Client: How does a nanobody grip a surface where oily side chains lie among charged ones? The target is an antibiotic biosynthesis monooxygenase from Actinomycetes, and the site mixes prolines, methionine and phenylalanine with glutamates and lysines.

Target sequence: MTSKDTVAVLIEIHANAGQERQARDALLHAIQTSDKPGLVSSTEYEDLDDSGAFYAVQVWESEDAFHAHMKDAAENGMNEAIKVLREPPKTAVLRALG

Starting nanobody: EVQLVESGGGLVKPGGSLRLSCAASFFTFSKRGMAWFRQAPGKEREFVSAISAHGSTEYADSVKGRFTISRDNAKNSLYLQMNSLRAEDTAVYYCAAGYGPLLRPQDYLYLVWGQGTLVTVSS

Folding the sequences together gives this model.
């Protein structure tokens, strides 16, 4: 169920060669820590065709809730995970079409 | 290997000009909003300017009309032309890459940060 204010957030990461487990673990750890006000759901995926690619699909109550989370996450050292990635996380903030 | 590296800082007299550059190591540079922030000693980091993936720009009021942000997607590079420099522009200037294509003035919406380049405006 979605309201017109809810957004989906698609997060895509690509591990450095040889750091696939560390990237996977970083994604799962980020999801498993503490309450995230406004987070409705989060599901994590691995790419069946690319062992270094991982995804999260999240639903947030609003774009503002997601941005508040990003503010909180910035204080807690998100940059450490970037060291195992070959490019910055790709993040799309999405509205359902139907 | 994800990096942003700033250059072009230095000592300049009031009224002078400097051009800052920022090189990105990642190919998604062209898909992201990019920004300059600055931090003077003992002060909070503040927004200077941003440019969207599509070329739209925004400036802090304190620099509007004096600073120009630009990007060269072929070179994965971001620039800041700073004219009519004042003592209050003295700061470390940081390049930052956004999570998406839009320009944003809030620093917490940027995922990658450079180490900074020092600009000193002094007589």
């Amino acid at each position: 169920m979605t309201s017109k204010d809810t957004v989906a957030v698609l997060i895509e990461i690509h591990a450095n060669a040889g750091q696939e487990r560390q990237a996977r673990d970083a994604l799962l750890h980020a999801i498993q820590t503490s309450d995230k006000p406004g987070l409705v759901s989060s599901t994590e995926y691995e790419d069946l065709d690319d062992s270094g690619a991982f995804y999260a699909v999240q639903v947030w109550e609003s774009e503002d809730a997601f941005h508040a989370h990003m503010k909180d996450a910035a204080e807690n050292g998100m940059n450490e995970a970037i060291k195992v990635l070959r490019e910055p996380p790709k993040t799309a903030v999405l509205r359902a079409l139907g | 290997e994800v990096q942003l590296v700033e250059s072009g800082g230095g000592l300049v007299k009031p009224g002078g000009s400097l051009r800052l550059s920022c090189a990105a190591s990642f190919f998604t540079f062209s898909k992201r909003g990019m920004a300059w922030f600055r931090q003077a000693p003992g002060k909070e980091r503040e927004f200077v300017s941003a440019i969207s993936a599509h070329g739209s720009t925004e400036y802090a009021d304190s620099v509007k009309g004096r600073f120009t942000i630009s990007r060269d997607n072929a070179k994965n590079s971001l620039y800041l032309q700073m004219n009519s420099l004042r003592a209050e522009d003295t700061a470390v200037y940081y390049c930052a890459a956004g999570y998406g294509p839009l320009l944003r003035p809030q620093d917490y919406l940027y995922l990658v940060w450079g180490q900074g380049t020092l600009v000193t405006v002094s007589s």

Consultant: It has to cover nonpolar surface while leaving charges either paired or in water. The target offers a helical face with Glu63, Phe66, His67, Met70 and Lys71, a further helical residue in Ile82, a loop with Arg86, Glu87, Pro88 and Pro89, and a strand with Lys90, Thr91 and Val93. Numbering is sequential along each chain, not by an antibody scheme. Every structure and every verdict on binding here is computed, not measured.

Client: The starting design is our running best. The first trial is Phe26Tyr in the binder's CDR1, where the phenylalanine rests against target Pro88. How does it fare?

Consultant: It ranks far worse, and no reliable bound arrangement emerges. Tyrosine adds only a hydroxyl, so this spot may tolerate a polar group poorly.

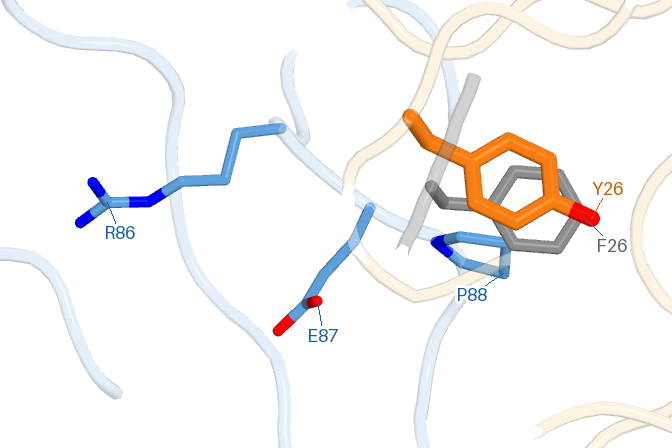
Phe26Tyr near target Arg86, Glu87 and Pro88, with the old side chain gray, the new one orange and target residues blue. Each close-up shows one of several predicted models, with close polar atoms joined by dashes; the discussion ignores those that don't recur across predictions.

Client: What about Leu109Asp in CDR3? The binder's leucine lies against target His67 and Met70.

Consultant: That swap is predicted to weaken binding greatly, and the nanobody cannot be placed with confidence. Aspartate is shorter and charged, and probably pays heavily for shedding water beside a methionine.

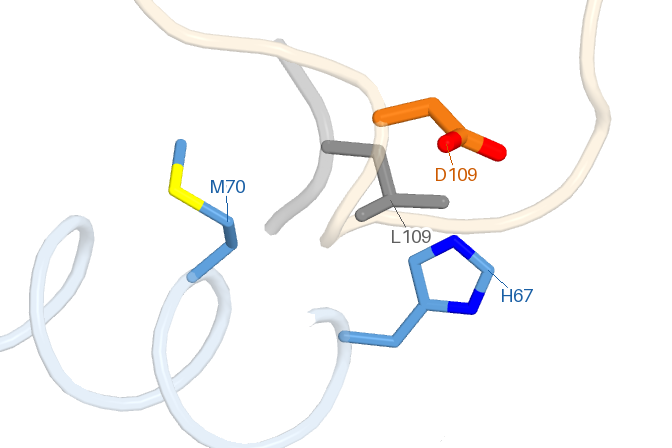
Leu109Asp beside target His67 and Met70.

Client: Next door, binder Tyr108 covers target His67, Met70 and Lys71. What does Tyr108Asn do?

Consultant: It is computed to be strongly unfavorable, with no dependable pose to inspect. A short amide likely cannot span the stretch of helix that the ring reaches. The starting design remains the running best.

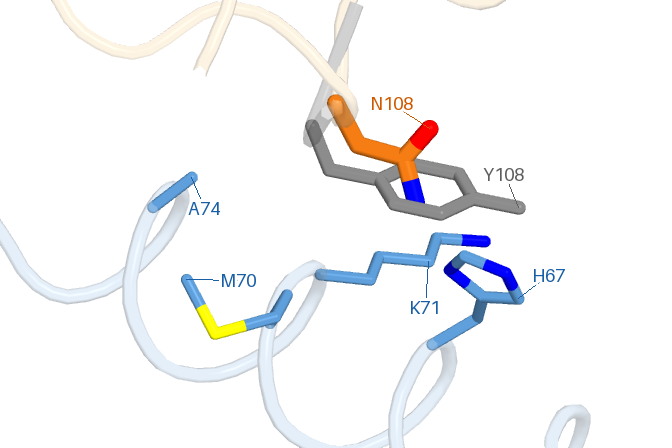
Tyr108Asn with target His67, Met70, Lys71 and Ala74.

Client: Leu102, also in CDR3, has no lasting contact with the target. How does Leu102Arg compare?

Consultant: It ranks better and becomes the running best. Arg102 forms a salt bridge with target Glu63, and binder Tyr99 gains packing against target His67. The long, positive side chain seems to put an idle position to use by reaching an acid on the helix.

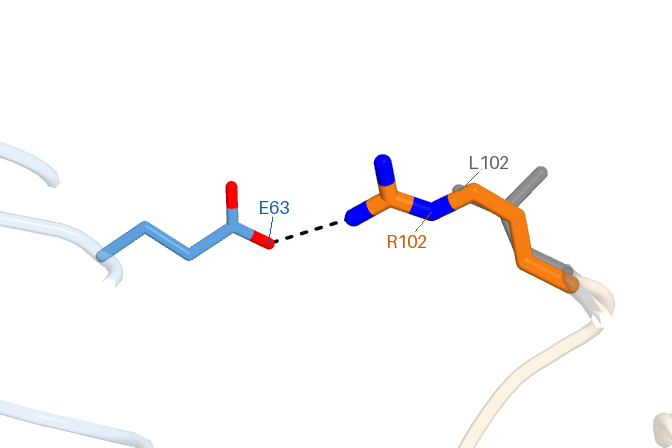
Leu102Arg and target Glu63.

Client: With Arg102 in place, take Arg32Tyr in CDR1. The arginine leans on target Pro88 and hydrogen-bonds to the backbone of Pro88 and Pro89.

Consultant: Binding is predicted to weaken sharply. Tyrosine keeps the packing and the bond at Pro88, but loses the bond to Pro89, and the pose shifts. Binder Phe27 and Thr28 lose their backbone bonds to target Glu87, and binder Tyr99 leaves target Phe66. Binder Val2, Leu103 and Leu109 pick up target Leu85, His67 and Phe66, respectively. Arginine can donate to neighboring carbonyls at once, which may hold CDR1 in register as a single hydroxyl cannot.

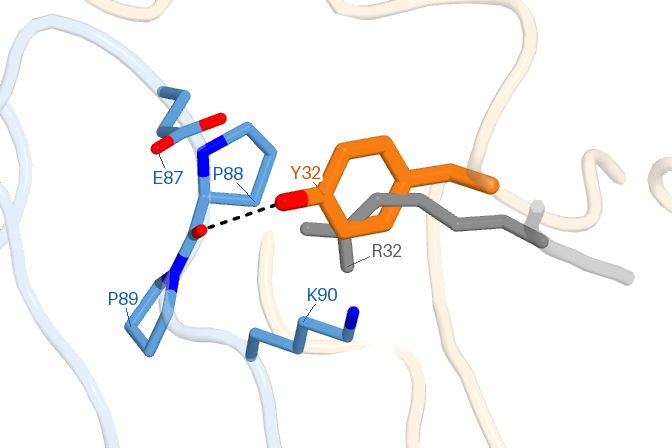
Arg32Tyr alongside target Glu87, Pro88, Pro89 and Lys90.

Client: Phe26Tyr comes up again, now in the Arg102 design, where the phenylalanine still touches target Pro88. What happens here?

Consultant: Once more it ranks far worse and yields no trustworthy pose. The salt bridge in CDR3 apparently cannot offset the cost of the hydroxyl.

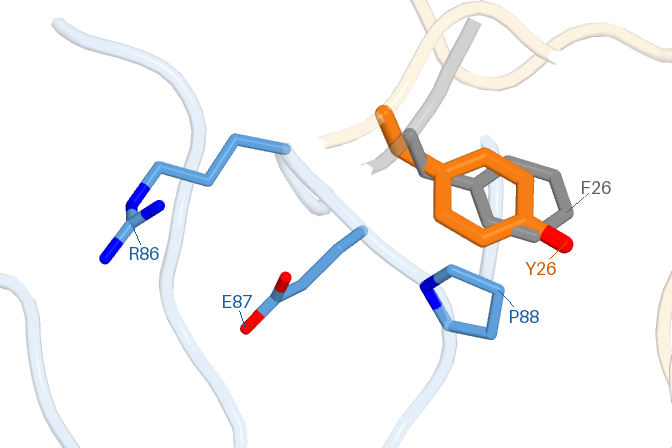
Phe26Tyr with target Arg86, Glu87 and Pro88.

Client: Binder Val112, in CDR3, also sits against target Pro88. What is the verdict on Val112Asp?

Consultant: The swap is computed to be very unfavorable, and the binder's placement becomes uncertain. A proline ring offers a carboxylate no hydrogen-bond donor, so burying a charge there is a plausible cause.

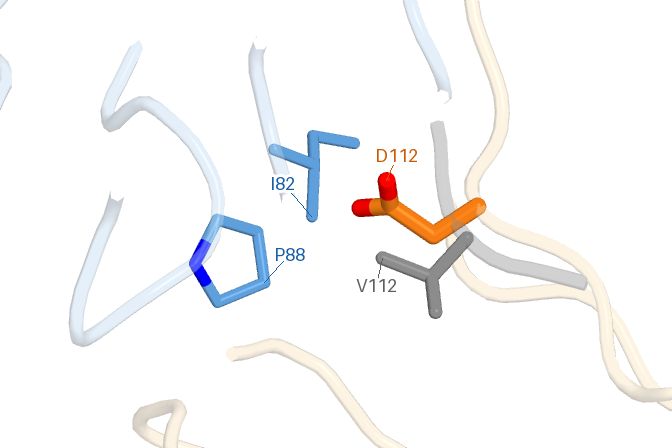
Val112Asp laid onto the earlier design's pose, with target Ile82 and Pro88.

Client: Tyr99 in CDR3 touches target Phe66, His67, Met70, Thr91 and Val93, and hydrogen-bonds to His67. How does Tyr99Ser do?

Consultant: It ranks worse than the running best. Serine lies against target Lys90 and Thr91 and hydrogen-bonds to Thr91, including backbone to backbone, but has no hold on the helix. Binder Phe26 gains contact with target Glu87 and binder Val112 with target Ile82, while binder Phe27 and Thr28 lose their hydrogen bonds to Glu87. The tyrosine probably matters because it bridges helix and strand.

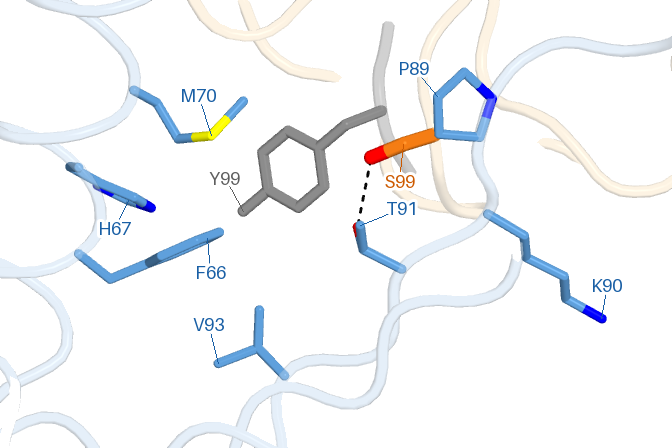
Tyr99Ser among target Phe66, His67, Met70, Lys90, Thr91 and Val93.

Client: And Tyr99Asn, replacing that same ring between helix and strand?

Consultant: This one is predicted to weaken binding greatly. Asparagine touches target Pro89 and Thr91 and shares a backbone hydrogen bond with Thr91. Binder Leu111 trades target Pro89 for Met70, and binder Val112 gains target Ile82. Losing the ring's reach to the helix likely hurts again, though the contacts do not explain why asparagine costs more than serine.

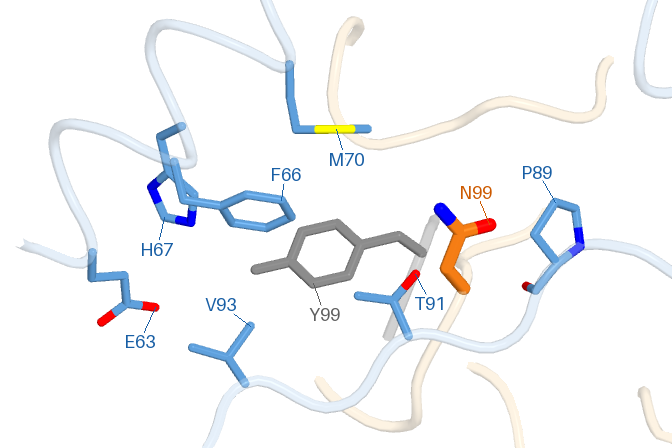
Tyr99Asn among target Phe66, His67, Met70, Pro89, Thr91 and Val93.

Client: Back at binder Val112, against target Pro88, what does Val112Gln give?

Consultant: A design that ranks far worse, with no convincing pose. Glutamine is neutral, so charge alone cannot account for both results here. The position seems to prefer a compact, nonpolar side chain.

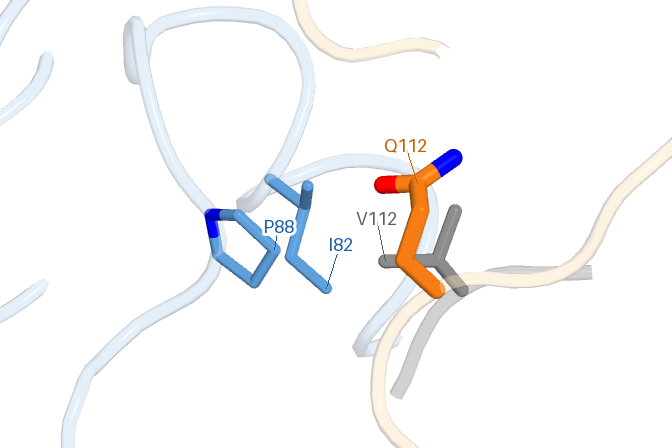
Val112Gln near target Ile82 and Pro88.

Client: Binder Arg102 makes the salt bridge to target Glu63. How does Arg102His rank?

Consultant: Worse, so arginine stays. Histidine makes no persistent contact with the target. Being shorter and mostly uncharged at neutral pH, it presumably shares leucine's inability to pair with the glutamate.

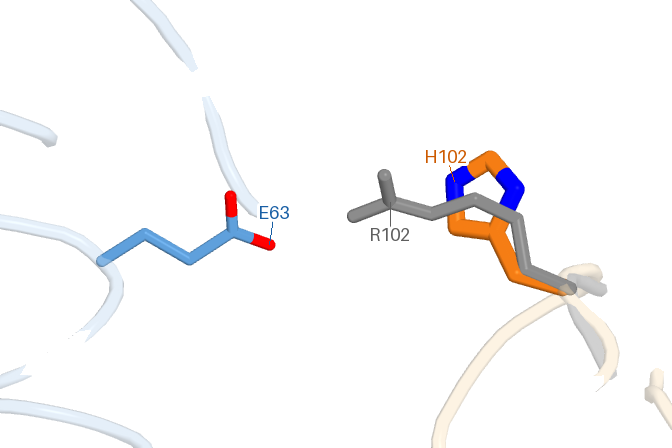
Arg102His and target Glu63.

Client: What of Phe26Asn, which puts a small amide where the binder's ring meets target Pro88?

Consultant: It is computed to be highly unfavorable, and no reliable complex is predicted. Together with tyrosine, it suggests that polar side chains, large or small, suit this spot poorly.

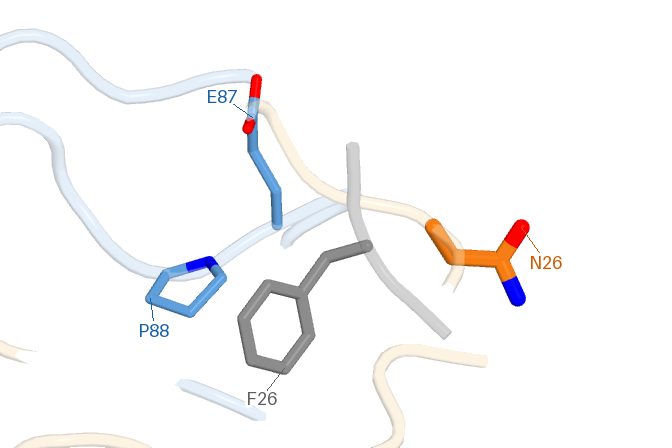
Phe26Asn beside target Glu87 and Pro88.

Client: Then Tyr108Gln, replacing the binder's ring on target His67, Met70 and Lys71?

Consultant: Binding is predicted to weaken. Glutamine keeps only the contact with Lys71. Its extra methylene may explain why the penalty is milder than asparagine's, although those swaps are made in different backgrounds. The running best still carries Leu102Arg alone.

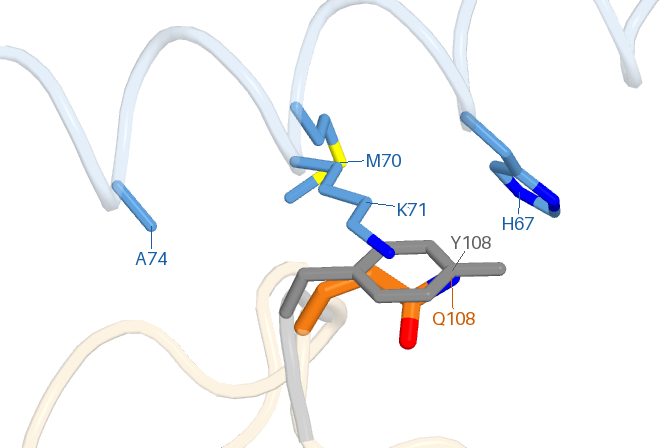
Tyr108Gln with target His67, Met70, Lys71 and Ala74.

Client: Arg104 in CDR3 has its own salt bridge to target Glu63. What follows from Arg104Tyr?

Consultant: The swap is computed to be favorable and joins Leu102Arg in the running best. Tyr104 gives up the salt bridge and settles against target His67. With binder Arg102 already paired to Glu63, a second arginine may be worth less than a ring that covers more of the helix.

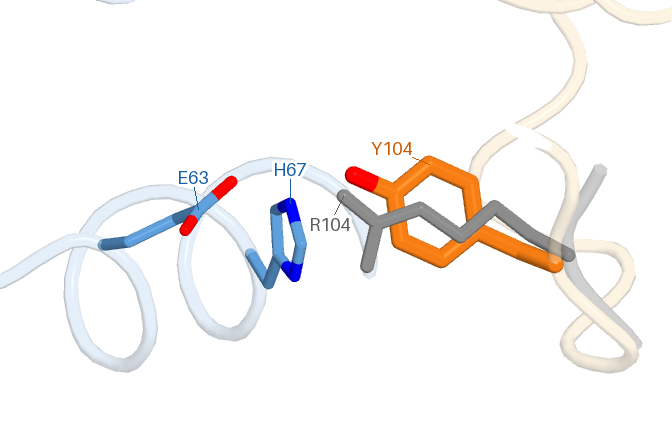
Arg104Tyr with target Glu63 and His67.

Client: Gly33 in the binder's CDR1 makes no regular contact with the target. What about Gly33Ala?

Consultant: It is predicted to strengthen binding and is carried forward. Alanine has no stable target contact either, but binder Tyr104 gains a hydrogen bond to target Glu63. Alanine restricts the backbone more than glycine and might steady the binding loops, though the contacts do not establish that.

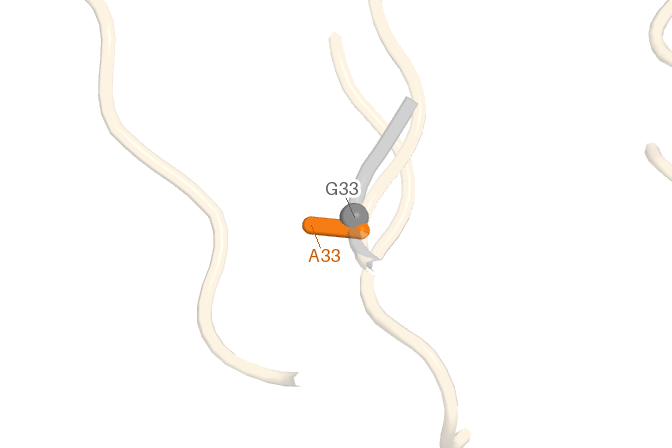
Gly33Ala, with no target residue close enough to be drawn.

Client: On that design, Phe26Gly removes the side chain resting on target Pro88. How does it compare?

Consultant: It ranks worse, so phenylalanine stays. Glycine only grazes target Arg86 and Glu87. Binder Val2 loses target Ile82, binder Phe27 its backbone bond to Glu87, and binder Arg32 its packing on Pro88. In return, Arg32 forms a salt bridge with Glu87, binder Thr28 hydrogen-bonds to target Lys90, and binder Tyr104 presses against target Glu63. Leaving a gap may cost less than inserting a polar group, but the background also differs from the earlier trials at this position.

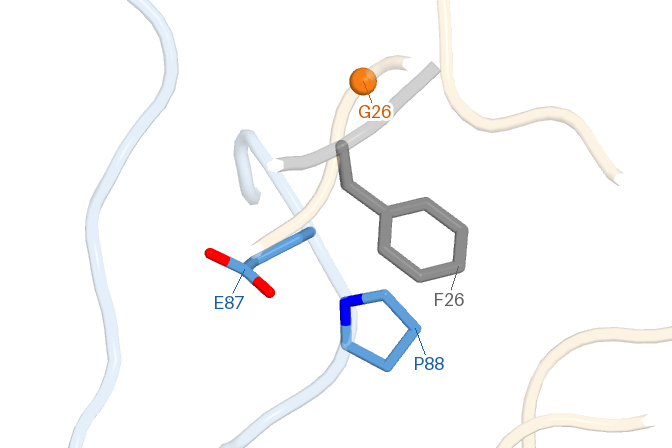
Phe26Gly near target Glu87 and Pro88.

Client: Which design is best overall?

Consultant: The one combining Gly33Ala, Leu102Arg and Arg104Tyr. It ranks far better than the start, and its interface is predicted with confidence.

Its sequence: EVQLVESGGGLVKPGGSLRLSCAASFFTFSKRAMAWFRQAPGKEREFVSAISAHGSTEYADSVKGRFTISRDNAKNSLYLQMNSLRAEDTAVYYCAAGYGPRLYPQDYLYLVWGQGTLVTVSS

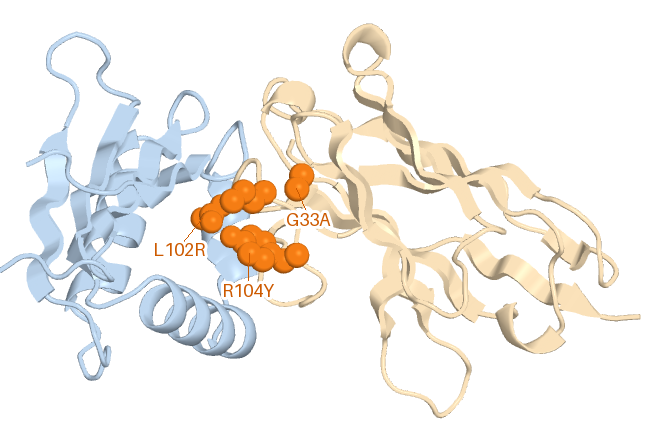
The whole final complex, with the target pale blue, the binder pale orange and the side chains that differ from the start as orange spheres.

Client: So what does this target want from a binder?

Consultant: At the target's proline loop, the predictions favor nonpolar cover, with binder Val2, Phe26 and Val112 around Pro88 and binder Leu111 on Pro89. Hydrogen bonds edge that patch, from binder Arg32 to the loop's backbone and from binder Phe27 and Thr28 to target Glu87.

Along the target's helix, they favor large aromatic or aliphatic side chains: binder Tyr99 bridging to the strand, Leu109 on target His67 and Met70, and Tyr108, which in the best design rests on target Lys71. Target Glu63 is best served, among the pairs tried, by arginine at binder position 102 and tyrosine at 104. Away from direct contact, alanine is preferred to glycine at 33.

They disfavor polar replacements at binder positions 26 and 112, glycine at 26, an acid at 109, smaller polar residues at 99 and 108, tyrosine at 32 and histidine at 102.